# Binding an exposed hydrophobic segment of a DUF2141 domain-containing protein

The site considered here, on a DUF2141 domain-containing protein from Alphaproteobacteria, poses a mixed chemical problem. Phenylalanine, leucine and proline side chains lie among charged residues and exposed backbone groups. A binder must shield the nonpolar surface from water while compensating the polar groups that it buries along the way.

The target sequence is: MKFSRNAVFLLVLLNSTLAIAENLTVKVVGISKAVGNVHIALYNDSSHFPKREGMLEKAIVPVRNQTVTWVFRNLSEGHYAVATYHDANGDHEFNQGFLGLPLEDYGFSMDATGFLSAPDFSDAAFTISGLDRTIIIDLDP

The starting design is a 63-residue minibinder with three helices: NEFEKMYEEVLKQYKKLLKKGNPSKRVREAYESKLKELAKLAKTGADPEEYKKEMEEKFRIGQ

Structure prediction before any mutation:
């Protein structure tokens, strides 16, 4: 039986890399009242974190008790960050007041905080590599 | 001075927030830290209009 070098080369090309796809479970805790929704935004890039134009994916989850859970599916390996807030009045906005100060409860992955601002992406970032991941964000730590 | 006026406005907003609801510890710390910053800036030569513009852009979740 003769094996052609072209057949071996074609077999190598057919073994193109399959992207590993993982699920991220986000648990948001410390929700003060069972009203409105929790907004959960996923980012994989620092350049617009935590702004709207930087969002990779978004979820809006109705609050039924002091905890919500959302699963982001089919994520590639990499660095991610999550920003979340409790939209208690249901207006689908992160309400802010004078000097941009928050009027609603909020949180970031890795319990990140900024000095007088939103944290940097790098402070909120975590890695997805080869396994599904669960993170917890406490709105009232 | 203008930083003192900003301090009083932040304090007024914070009192209103505390009266209407139960803001999280994270939200309370953001207000308390901002008040400390404004009190410190009132003793400097920083430009209050430039500061105000910059701060209104820093905390924009989903905006």
């Amino acid at each position: 039986m003769k094996f052609s070098r072209n057949a071996v080369f074609l077999l190598v090309l057919l073994n193109s890399t399959l992207a590993i796809a993982e699920n991220l479970t986000v648990k948001v805790v410390g929700i003060s009242k069972a009203v409105g929704n929790v907004h959960i935004a996923l980012y994989n890039d620092s350049s617009h974190f935590p702004k709207r134009e930087g969002m990779l994916e978004k979820a809006i989850v109705p609050v039924r008790n002091q905890t919500v859970t959302w699963v982001f599916r089919n994520l590639s390996e990499g660095h991610y960050a999550v920003a979340t807030y409790h939209d208690a009045n249901g207006d689908h906005e992160f309400n802010q007041g004078f000097l941009g100060l928050p009027l609603e409860d909020y949180g970031f992955s890795m319990d990140a905080t900024g000095f007088l601002s939103a944290p940097d992406f790098s402070d909120a970032a975590f890695t997805i590599s080869g396994l599904d991941r669960t993170i917890i964000i406490d709105l009232d730590p | 001075n203008e930083f003192e006026k900003m301090y009083e406005e932040v304090l007024k907003q914070y009192k209103k927030l505390l009266k209407k609801g139960n803001p999280s510890k994270r939200v309370r710390e953001a207000y308390e830290s901002k008040l400390k910053e404004l009190a410190k800036l009132a003793k400097t030569g920083a430009d209050p209009e430039e500061y105000k513009k910059e701060m209104e852009e820093k905390f924009r979740i989903g905006q």

All structures and effects on binding described here are computed rather than measured. Each step is compared with the parent sequence, the best design up to that point. Target residues are marked as such, and all others belong to the binder.

## The helical face and its flanking loops

The first step is Q13F+K25F+A30M. Q13, in helix 1, touches target G97, F98 and L103 and hydrogen-bonds to the target F98 backbone. In helix 2, the K25 backbone bonds to target D140, while A30 only grazes target L101, P102 and Y106. The calculation strongly disfavors the combination. M30 reaches target L101, P102 and L116, and F25 keeps the backbone bond, but F13 loses its hydrogen bond. That loss may contribute, although the three effects cannot be separated.

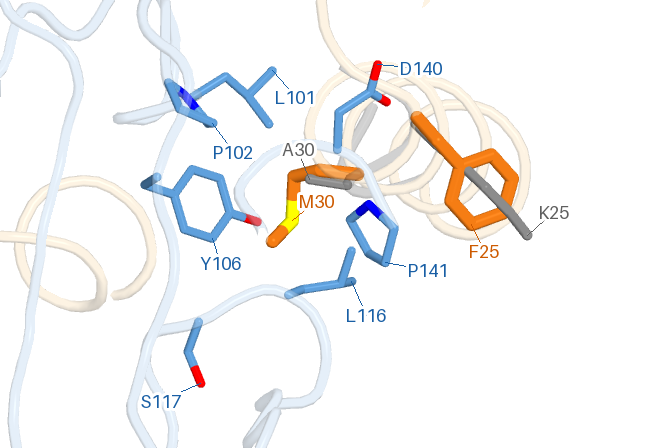
A30M and K25F, with old side chains in gray, new ones in orange and target residues, including L101, P102, L116 and D140, in blue. Here and below, any dashes link polar atoms that lie close in one sampled model; the text counts only contacts that most of the models share.

Q63F replaces the C-terminal residue, which hydrogen-bonds to the backbones of target R52 and F94. Predicted binding is essentially unchanged, and the parent sequence stays. F63 lies against target A83, T84, Y85, F94 and F108, while F59 and I61 lose contact with target Y106 and Y85, respectively. The tail seems to trade one set of contacts for another.

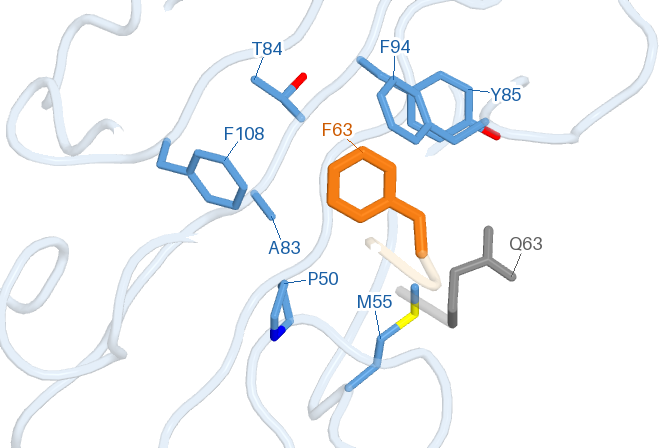
Q63F near target Y85, F94 and F108, with the old binder overlaid on the new pose.

S24V alters the loop before helix 2, where serine hydrogen-bonds to target D105 and the backbone of target L139. The variant is a much poorer predicted binder. Valine still touches target D105 and D140, but the serine's bonds vanish, as does the bond from K25 to target D140. This acidic patch probably needs a small polar partner, and valine has no hydroxyl to offer.

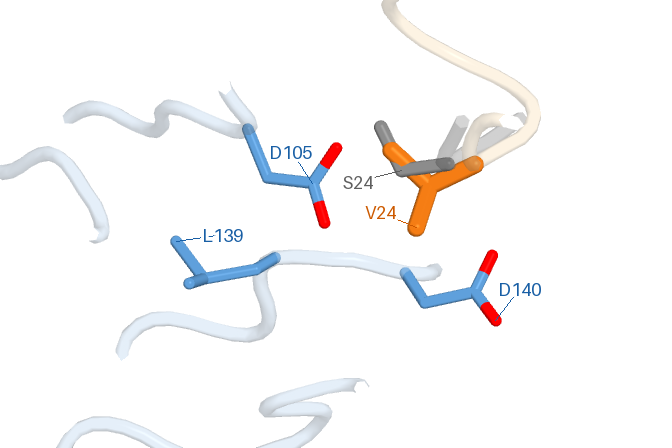
S24V beside target D105, L139 and D140.

E9D shortens a helix 1 side chain that rests against target F98. The two designs are comparable by the score, so E9 remains. Aspartate makes the same contact, suggesting that the extra methylene contributes little.

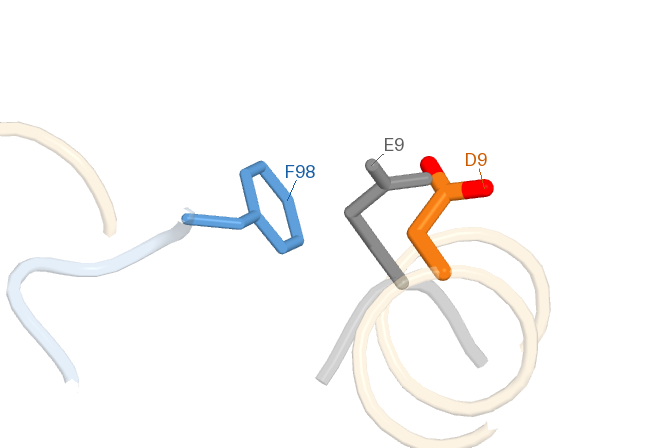
E9D next to target F98.

E9K+K34G+M55F changes one residue in each helix, where the originals contact target F98, L101 and L99, respectively. The modelled interface deteriorates. K9 keeps its contact and F55 spreads over target L99, L101 and L116, whereas G34 gives up target L101. Glycine both removes packing surface and tends to destabilize helices, making it a plausible but unproven cause.

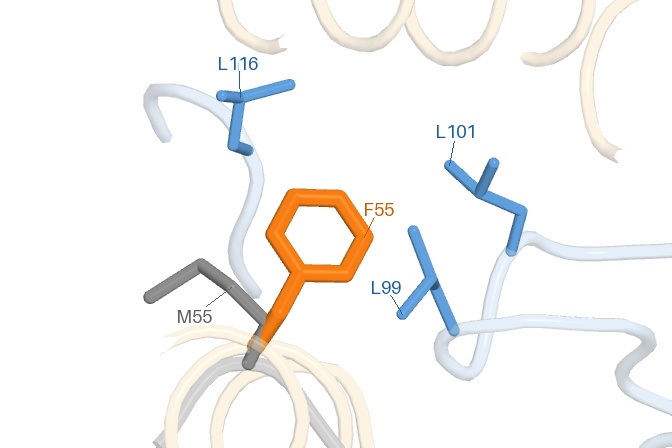
M55F among target L99, L101 and L116.

Y31K replaces a helix 2 tyrosine that covers target L101 and P102 and hydrogen-bonds to the latter's backbone. It is predicted to impair binding severely. Lysine retains only the contact with target L101. A flexible, charged chain is presumably a poor replacement for a ring that both buries nonpolar surface and positions a hydrogen-bond donor.

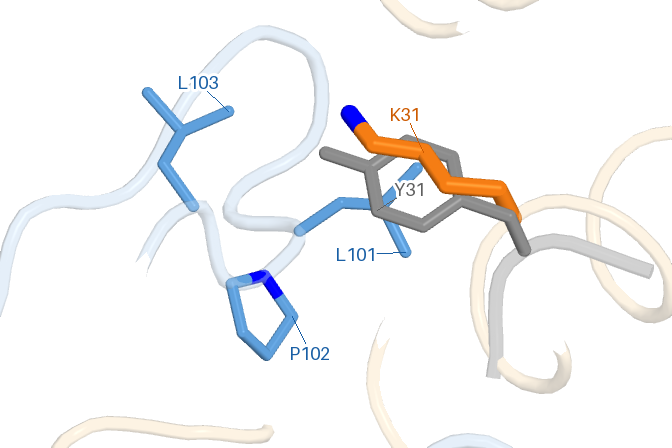
Y31K facing target L101, P102 and L103.

E9R reverses the charge of the glutamate beside target F98. The calculation shows no real preference, and the substitution is not kept. Arginine touches the same ring, so charge appears to matter little here.

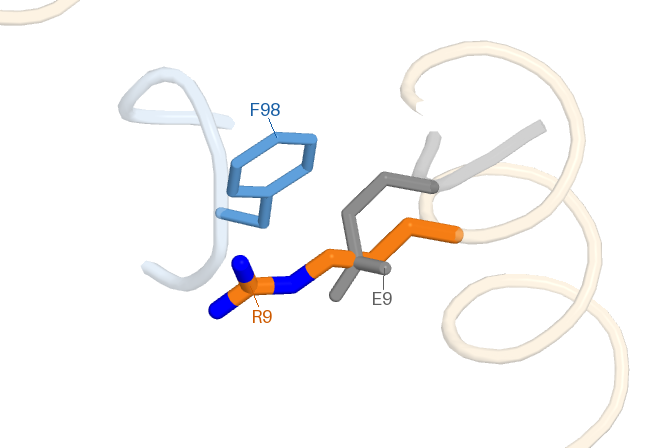
E9R alongside target F98.

## Helix 2 and the leucine-rich surface

Y31W puts a larger aromatic residue in place of the tyrosine that meets target L101 and P102. The variant is superior by the score and becomes the parent sequence. Tryptophan preserves the bond to the target P102 backbone and contacts target L101 and L103, while Q13 loses touch with target G97 and L103. The indole probably suits this position because it combines a donor with a broader nonpolar face.

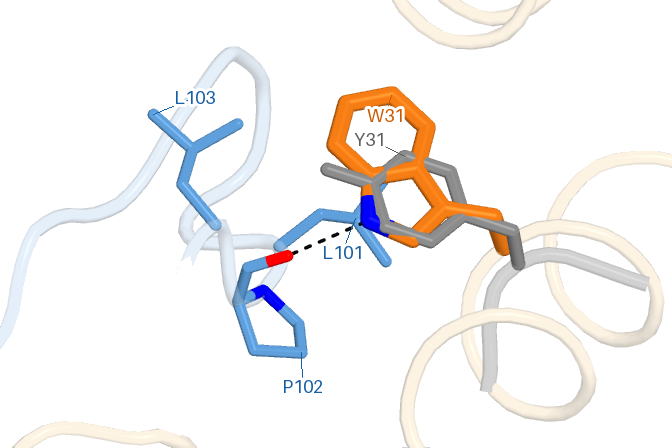
Y31W facing target L101, P102 and L103.

Q13I+A30F+E56F replaces the glutamine bonded to the target F98 backbone, an alanine now touching target P102, and a helix 3 glutamate lying against target L99. The result is a poorer predicted binder. F30 adds contacts with target L101 and L116, but I13 lacks the hydrogen bond and F56 finds no lasting partner. As in the first step, a nonpolar residue 13 accompanies a bulky residue 30, and either could be costly, as could F56.

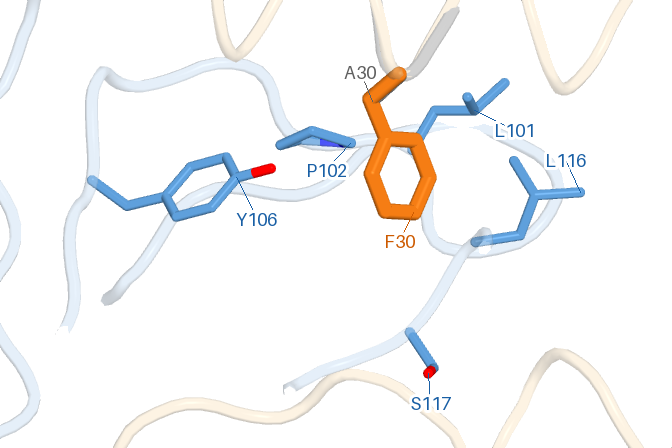
A30F near target L101, P102, Y106 and L116.

K34R exchanges a helix 2 lysine, now resting on target L99 and L101, for another basic residue. The modelled interface improves, and R34 is carried forward. Arginine keeps both contacts and adds hydrogen bonds to the backbones of target L99 and L116. Its guanidinium group likely helps by bridging two separate stretches of the target.

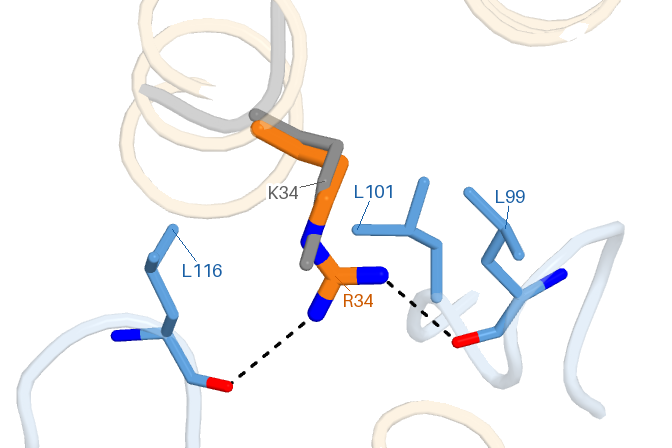
K34R with target L99, L101 and L116.

Q13E+R34I+F59Y replaces that bridging arginine, the glutamine bonded to target F98, and a phenylalanine in the tail. F59 contacts target P102, Y106 and L116 through A118, and its backbone bonds to target Q96. The calculation favors this set, and all three substitutions enter the parent sequence. E13 retains a bond to the target F98 backbone. I34 gives up the arginine's bonds but sits against target L101 and L116, while Y59 adds a bond to the target S117 backbone. The K58 backbone also gains a bond to that serine. Nonpolar packing and these new bonds may outweigh the lost bridge, but no single substitution can be credited.

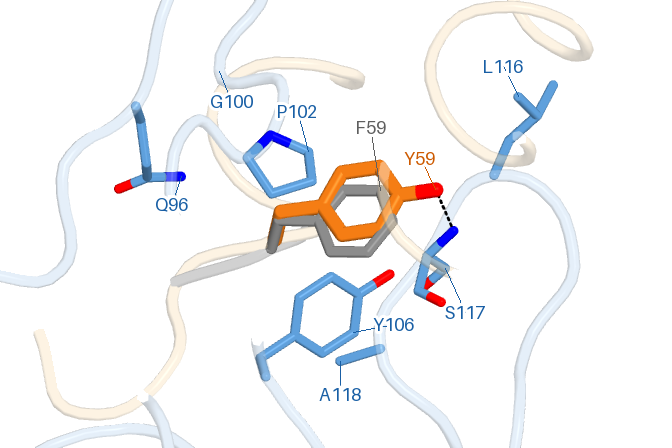
F59Y amid target Q96, P102, L116 and S117.

## Helix 3 and the C-terminal tail

Q63N shortens the terminal residue, which here touches target F94 and pairs backbone to backbone with target R52. Predicted binding stays about level, and Q63 is retained. Asparagine adds hydrogen bonds to target Q96 and the target F94 backbone. At a chain end, such bonds may do little more than replace those made with water.

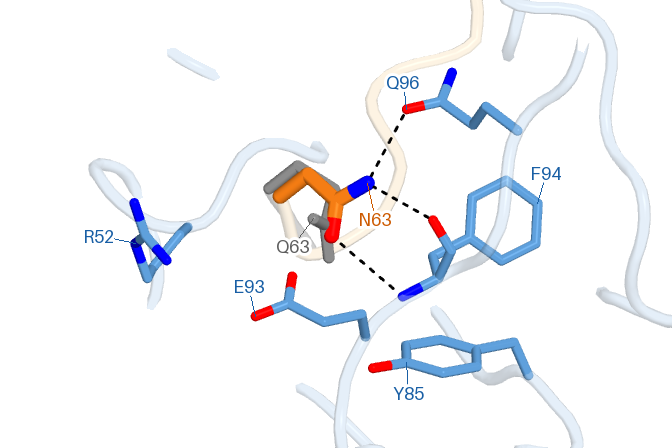
Q63N near target R52, F94 and Q96.

In E56S+E57L+G62E, the affected residues have distinct roles: E56 leans on target L99, E57 forms a salt bridge with target K51, and G62 makes a backbone bond with target P50. The variant is far inferior by the score. S56 hardly reaches the target and L57 loses the salt bridge, while E62 keeps the backbone bond and meets target K51 and R52. Losing the charge pair or glycine's conformational freedom could be responsible, though neither is isolated.

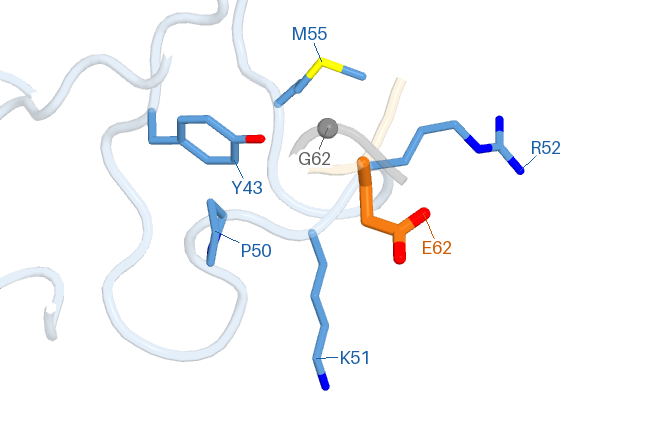
G62E beside target P50, K51 and R52.

E56V changes only the glutamate against target L99. Its computed effect is negligible, leaving the parent sequence in place. Valine maintains the contact, and M55 gains contacts with target L99 and L116. The carboxylate therefore seems dispensable.

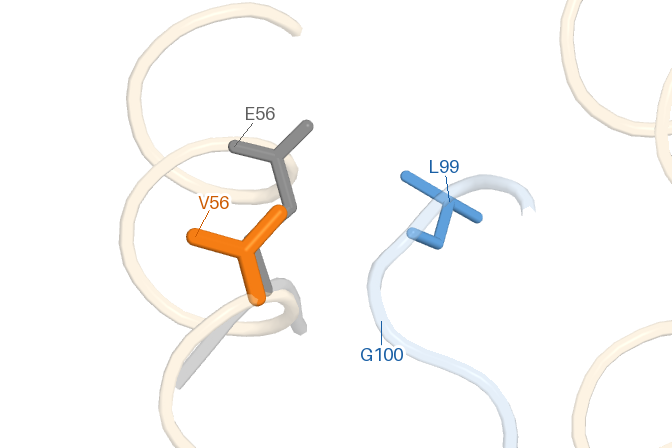
E56V next to target L99 and G100.

Y51R replaces a helix 3 tyrosine that only brushes target L116. The modelled interface deteriorates sharply. Arginine is just as peripheral, so its own target contacts do not explain the result. Elsewhere, L38 parts from target L99 and K58 loses a bond to target S117, hinting that the tyrosine helps hold the binder's helices in position.

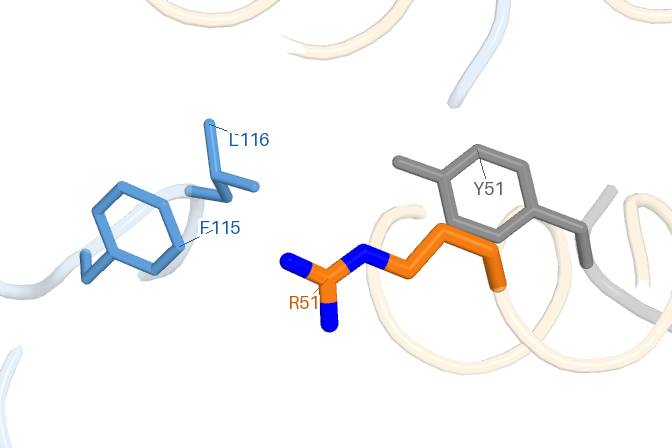
Y51R near target F115 and L116.

K52P substitutes the neighboring lysine, which lies along target L99. It is heavily disfavored by the calculation. Proline still touches that leucine, but M6 leaves target F98, and the same L38 and K58 interactions disappear. Lacking an amide hydrogen, proline probably distorts helix 3 and shifts the surrounding surface.

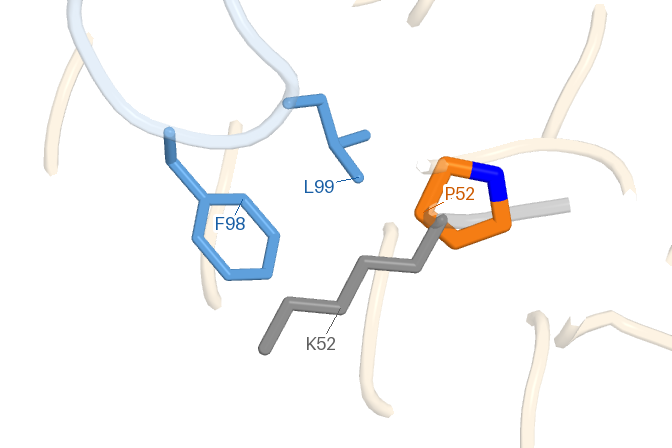
K52P beside target F98 and L99.

## The interface as a whole

The best design carries Q13E+Y31W+K34I+F59Y relative to the start. It is a far better predicted binder than the starting design, and its interface is modelled with confidence.

Its sequence is: NEFEKMYEEVLKEYKKLLKKGNPSKRVREAWESILKELAKLAKTGADPEEYKKEMEEKYRIGQ

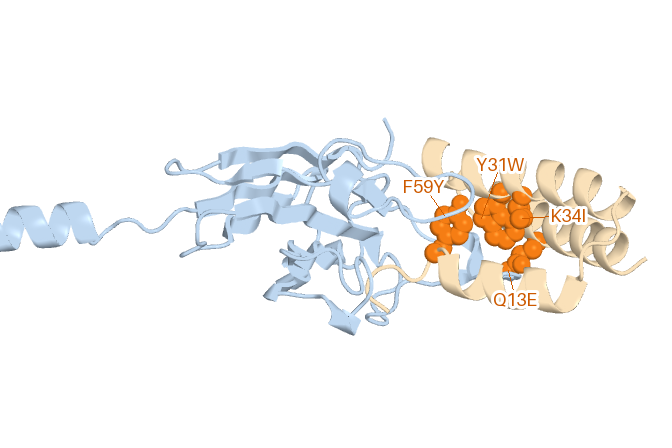
The final complex, with the target in pale blue, the binder in pale orange and side chains that differ from the start as orange spheres.

The predictions favor a binder that covers the nonpolar stretch from target F98 to L103, together with target L116, while hydrogen-bonding to the nearby backbone. Position 31 shows this most clearly: an aromatic donor is preferred, with tryptophan ahead of tyrosine and lysine far behind. At position 24, serine is strongly preferred to valine against target D105 and L139. At position 34, arginine surpasses lysine, and isoleucine is favored in combination with E13 and Y59, both of which bond to the target backbone. R26, which pairs with target D111, and I61, which lies among target F94, Y106 and F108, also support the modelled interface but are never varied.

Position 9 tolerates either charge, position 56 accepts valine, and position 63 accepts phenylalanine or asparagine, all without predicted gain. The calculations argue against arginine at 51 and proline at 52, probably because the helical scaffold needs to keep its shape. More tentatively, since the evidence comes from combined substitutions, they discourage a nonpolar residue at 13, bulk at 30, glycine at 34, and replacing the E57 salt bridge or the glycine at 62.